# Designing a minibinder against an SRPBCC domain surface

This site asks a binder to satisfy several kinds of chemistry at once: strand backbone that offers hydrogen bonds, greasy leucine side chains, and the charged residues around them. The target is an SRPBCC domain-containing protein from Caulobacteraceae, and the minibinder has 94 residues.

Target sequence: MAVKIEHRIGIAAPANIIWEVMFDVSAWTQWSAIYAEATGEVRFGGSLALTLALPDHPPRPVKATILDWTPDEAIHWKTKGFLMETTRYLEIEKLAETGCLFSNGEIFSGFGTRYLSRSRLRDLREGYGALGEGLKARAEALWRARADEPALAL

Starting binder: MSEEFEEFVRRLKERHGLEVTDEIVAEVLRNYPGMTYVVVSDEDVEEIVEEFVEEHPDLPEDVREFLRRVRRRDGALAYFMYKLQELLRERARQ

All structures and binding outcomes here are computed predictions, not laboratory measurements. Each round makes changes to the best binder so far, the incumbent, and is compared with it.

## Helix 2 and the loop beside the target's strand

Round 1 changes glycine 34 to arginine and leucine 77 to tryptophan, and predicted binding is reduced. In the incumbent, loop residue Gly34 grazes target His7, Arg8, Ile9 and Glu133, while Leu77 in helix 5 rests against target Leu101. Either larger side chain could crowd the interface, but the variant cannot be placed reliably and the two effects cannot be separated.

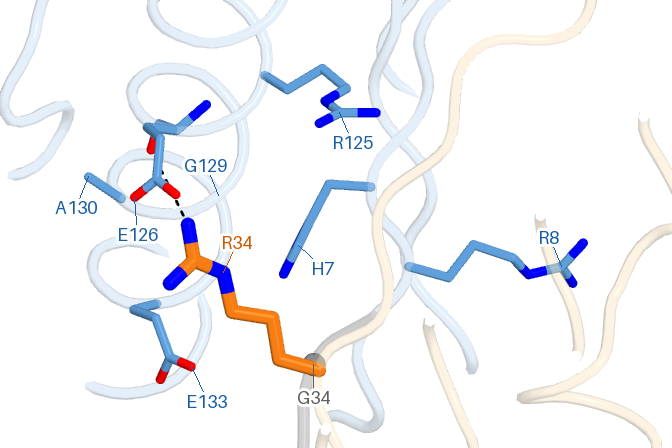
Glycine 34 to arginine near target His7, Arg8 and Glu133, with the old side chain gray, the new one orange and target residues blue. In every panel, a dashed line is a polar contact in that particular model; some don't hold up in repeat predictions, and the text doesn't count them.

Round 2, leucine 29 to isoleucine, scores below the incumbent. From binder helix 2, Leu29 contacts target Gly10, Leu95, Gly99, Cys100 and Leu101, and its backbone hydrogen-bonds to target Lys136. The variant's position on the target is uncertain, but the result suggests that hydrophobicity alone is insufficient here.

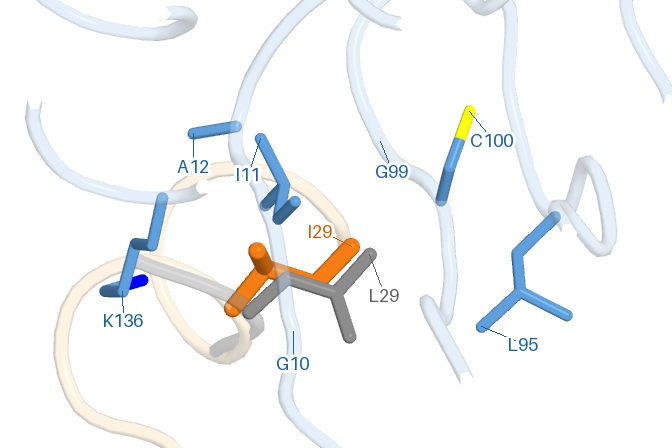
Leucine 29 to isoleucine near target Gly10, Leu95 and Lys136.

In round 3, glycine 34 to methionine comes out behind in the prediction. No dependable model shows what replaces glycine's light contacts. Since this change stands alone, the loop plausibly needs glycine's small size or backbone freedom, which also fits round 1.

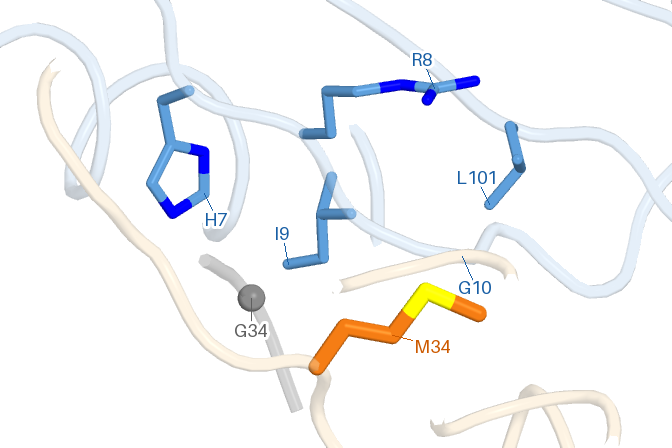
Glycine 34 to methionine beside target His7, Arg8 and Ile9.

Round 4 changes leucine 29 to histidine, and predicted binding is much weaker. A rigid, polar ring may fit poorly against the largely nonpolar patch that leucine covers, although there is no trustworthy bound structure to confirm this.

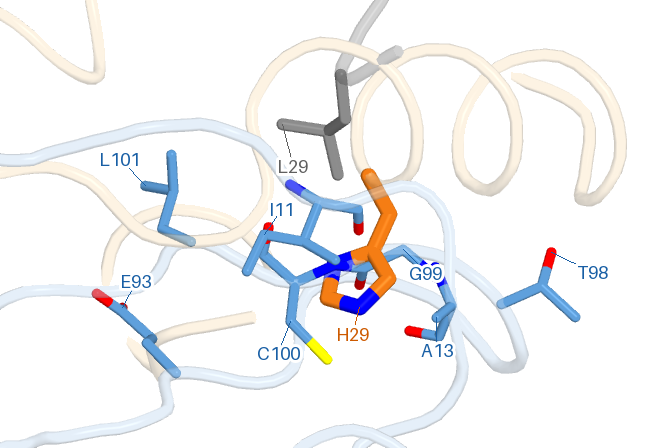
Leucine 29 to histidine, overlaid on the earlier design's pose, near target Ile11, Gly99 and Leu101.

Round 5 combines leucine 29 to alanine with tyrosine 37 to isoleucine. Predicted binding is improved, and both changes are carried forward. Binder Ala29 keeps the backbone bond to target Lys136 and sits against target Gly10, Ile11 and Ala12. Binder Ile37 retains backbone pairing with target Glu6 and adds packing against it.

Elsewhere, binder Asp22 gains a hydrogen bond to the backbone of target Glu97, while binder Ala26 and Phe80 reach target Thr98 and Leu101, respectively. Alanine may let helix 2 settle in a way that leucine, isoleucine and histidine do not, but neither change can be credited alone.

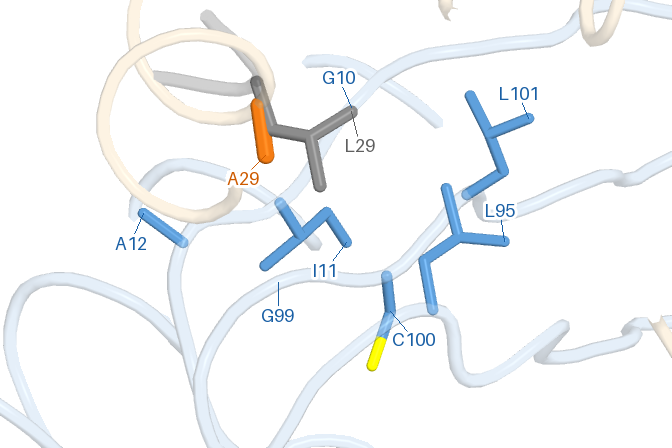
Leucine 29 to alanine beside target Gly10, Ile11 and Ala12.

## The Leu95 patch, the strand pairing and the periphery

Round 6, phenylalanine 5 to glycine, scores far below the incumbent. Phe5 in binder helix 1 lies against target Leu95. Glycine removes that hydrophobic side chain and may also loosen the helix, and the prediction finds no reliable placement for the variant.

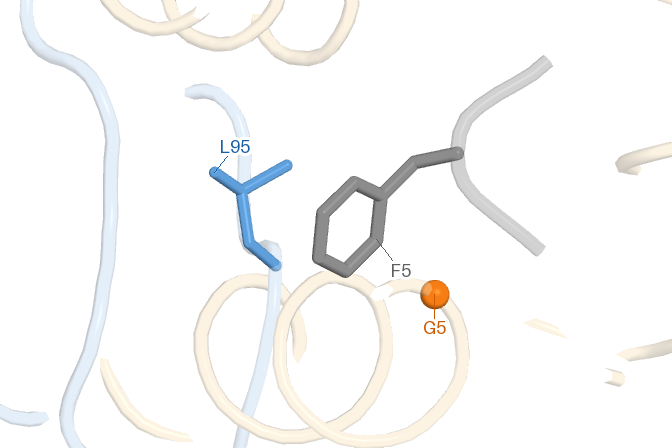
Phenylalanine 5 to glycine, overlaid on the earlier design's pose, with target Leu95.

With arginine 71 to tyrosine, round 7 comes out ahead in the prediction and supplies the new incumbent. Neither residue makes a lasting target contact from this position in binder helix 4, so the contacts do not explain the gain.

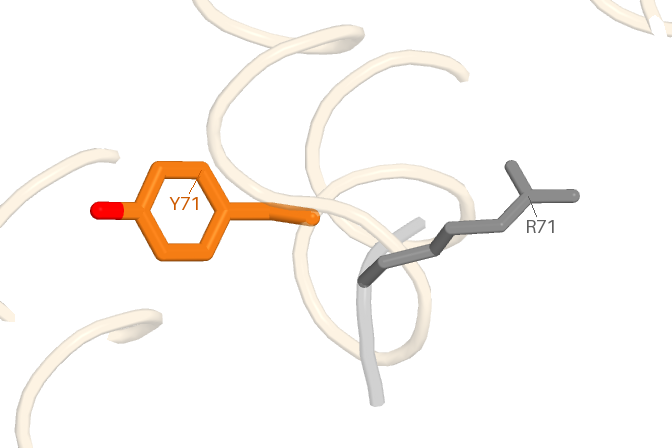
Arginine 71 to tyrosine, with the old binder overlaid on the new pose and no target residue close enough to draw.

Round 8 changes isoleucine 37 to tyrosine and valine 39 to tyrosine. Predicted binding is essentially unchanged, and the incumbent stays. Binder Tyr37 keeps the backbone bond to target Glu6 and touches target Arg8. Binder Tyr39 both pairs with and leans on target Lys4, whereas valine has no steady partner. Added contacts therefore need not strengthen predicted binding.

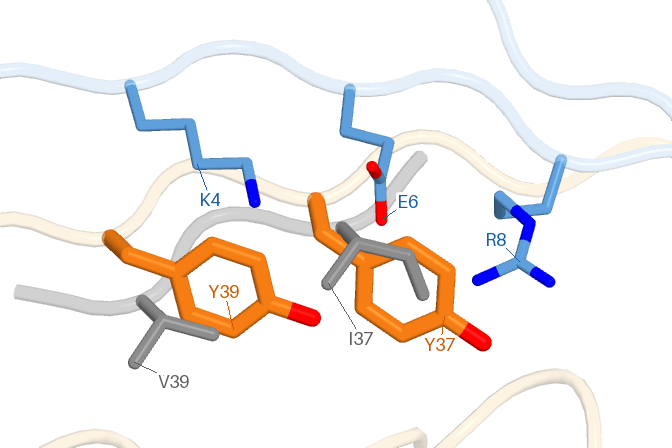
Isoleucine 37 to tyrosine and valine 39 to tyrosine along target Lys4, Glu6 and Arg8.

In round 9, valine 40 to methionine gives stronger predicted binding and is kept. Neither side chain engages the target consistently from this loop position. Nearby, the backbone of binder Met35 gains a hydrogen bond to target His7, so the benefit may come from an adjustment of the loop.

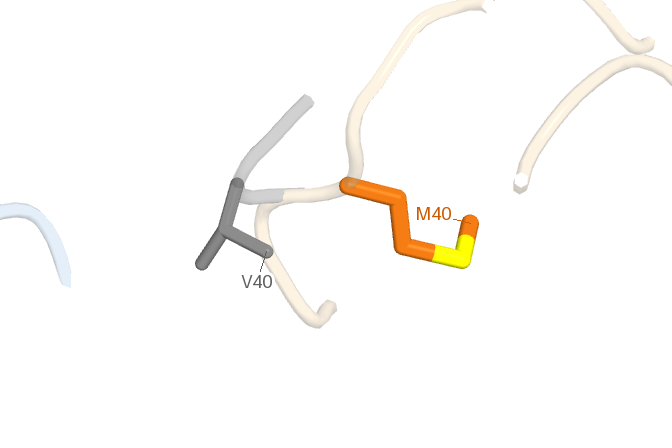
Valine 40 to methionine, with the old binder overlaid on the new pose and no target residue within drawing range.

Round 10 changes phenylalanine 5 to leucine, and predicted binding is sharply reduced. Leucine still touches target Leu95, and binder Val39 gains backbone pairing with target Lys4. However, binder Ala29 loses its packing against target Gly10, Ile11 and Ala12. Together with the glycine result, this suggests that the large aromatic ring helps seat the binder beyond its immediate contact.

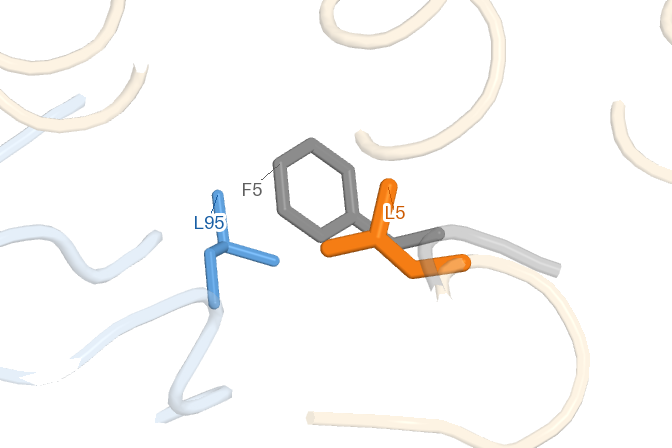
Phenylalanine 5 to leucine beside target Leu95.

Round 11 pairs isoleucine 37 to glutamine with leucine 77 to valine and scores below the incumbent. Binder Gln37 preserves isoleucine's contacts with target Glu6 and Arg8. Binder Leu77 covers target Leu95 and Leu101, whereas the shorter valine only brushes target Arg8, Glu93 and Leu101. Lost hydrophobic packing is a plausible cause, though the pair does not isolate it.

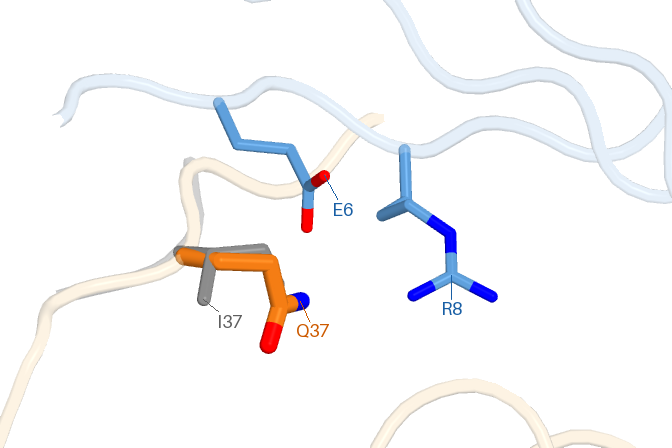
Isoleucine 37 to glutamine beside target Glu6 and Arg8.

Changing methionine 35 to lysine in round 12 weakens predicted binding. Backbone pairing with target Arg8 survives, but the bond to target His7 disappears, and binder Ile37 no longer packs against target Glu6 and Arg8. New contacts with target Leu95, Gly99 and Arg125 do not compensate. A positive charge may be unwelcome so near the target's Arg8.

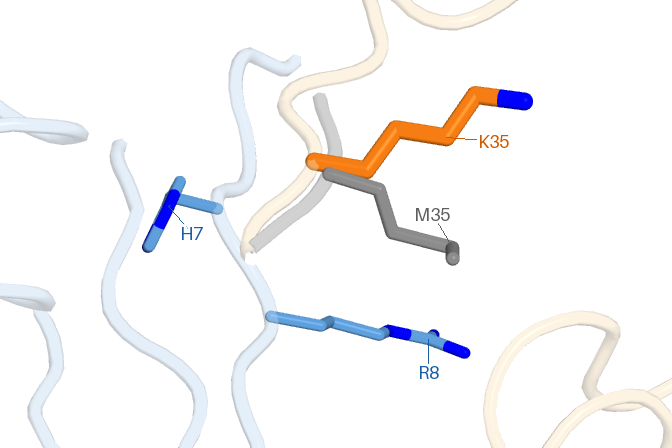
Methionine 35 to lysine beside target His7 and Arg8.

Round 13, glutamate 46 to aspartate with arginine 69 to glutamate, comes out behind in the prediction. These positions in binder helices 3 and 4 have no stable target contact before or after. Binder Met35 loses its bond to target His7 and binder Ile37 its packing against target Glu6, although binder Val39 pairs with target Lys4. How the changes cause these shifts is unclear.

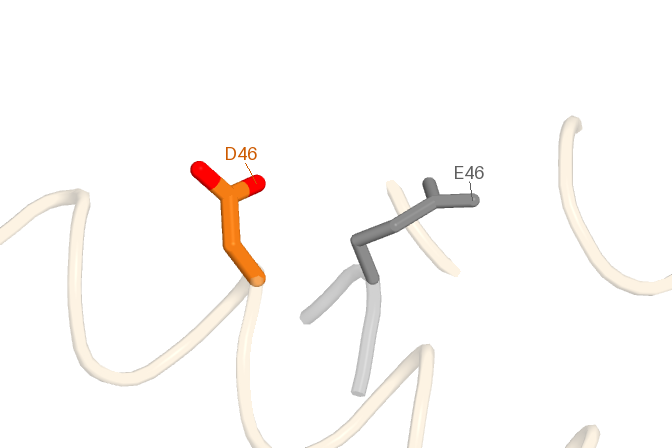
Glutamate 46 to aspartate, with no target residue near enough to show.

## Helix 5 and the amino terminus

In round 14, phenylalanine 80 to methionine reduces predicted binding. Both side chains reach target Leu95 and Leu101 from binder helix 5. Binder Asp22 and Val25 gain packing, but the bond to target His7 and the packing against target Glu6 are again lost. Flexible methionine may brace the leucine patch less well than a rigid ring.

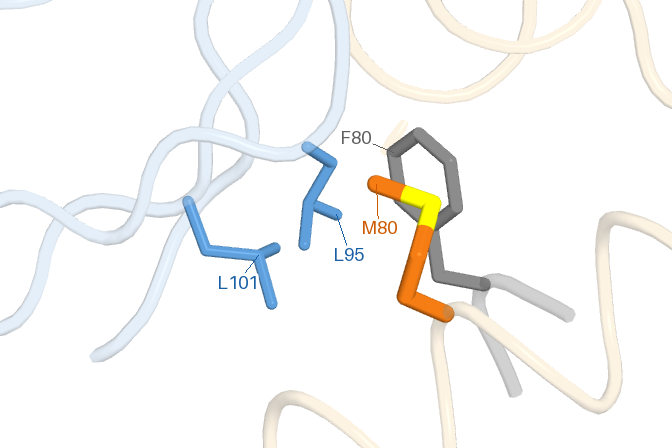
Phenylalanine 80 to methionine against target Leu95 and Leu101.

Round 15 changes serine 2 to asparagine and alanine 76 to tyrosine. The variant scores above the incumbent and replaces it. Where binder Ser2 only skims target Glu93 and Lys94, asparagine hydrogen-bonds to that glutamate and rests against it. Binder Ala76 contacts only target Arg8, whereas tyrosine spreads over target Arg8, Ile9 and Leu101 and hydrogen-bonds to the backbone of the first two.

A ring tipped with a hydroxyl seems suited to this mixed surface, although either change could drive the gain. Some packing is lost, between binder Ala29 and target Ile11 and Ala12, and between binder Tyr32 and target Ile9.

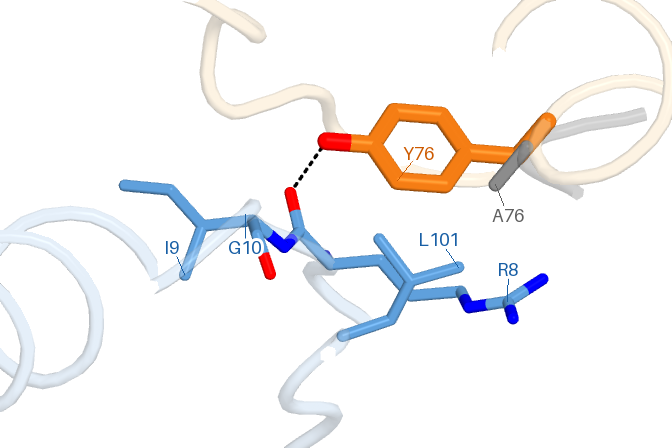
Alanine 76 to tyrosine near target Arg8, Ile9 and Leu101.

Round 16, asparagine 2 to arginine, scores about level with the incumbent and is not adopted. Arginine gives up the hydrogen bond to target Glu93 and makes only glancing contact with it and target Lys94. That bond thus appears dispensable, which points tentatively to binder Tyr76 as the more important part of the previous pair.

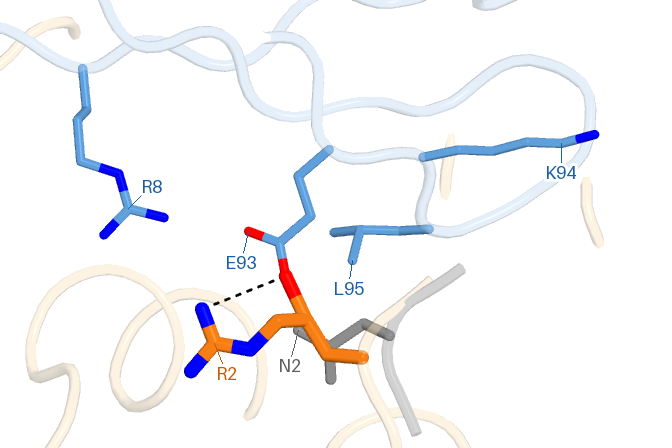
Asparagine 2 to arginine near target Glu93 and Lys94.

## The whole interface

The best design is the one from round 15, with predicted binding far stronger than at the start and a confidently modelled interface. It carries Asn2, Ala29, Ile37, Met40, Tyr71 and Tyr76.

Final binder: MNEEFEEFVRRLKERHGLEVTDEIVAEVARNYPGMTIVVMSDEDVEEIVEEFVEEHPDLPEDVREFLRRVYRRDGYLAYFMYKLQELLRERARQ

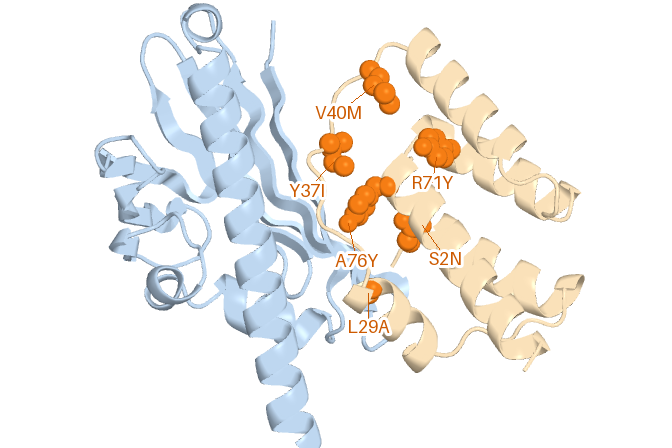
The final complex, with the target pale blue, the binder pale orange and side chains that differ from the start as orange spheres.

The predictions favor substantial hydrophobic cover over target Leu95 and Leu101, supplied by binder Phe5, Phe80 and probably Leu77. They also favor a loop whose backbone pairs with target Arg8 and Glu6 through binder positions 35 and 37, with glycine at 34 and an uncharged methionine at 35. On the less certain evidence of paired changes, they prefer a small residue at binder position 29, facing target Gly10, and a tyrosine at 76 that can both pack and hydrogen-bond. Binder Met40 and Tyr71 are favored without steady target contact.

In the binder, the predictions argue most strongly against shrinking Phe5 or placing histidine at 29. They also disfavor isoleucine at 29, long side chains at 34, lysine at 35, methionine at 80, and the combination of aspartate at 46 with glutamate at 69.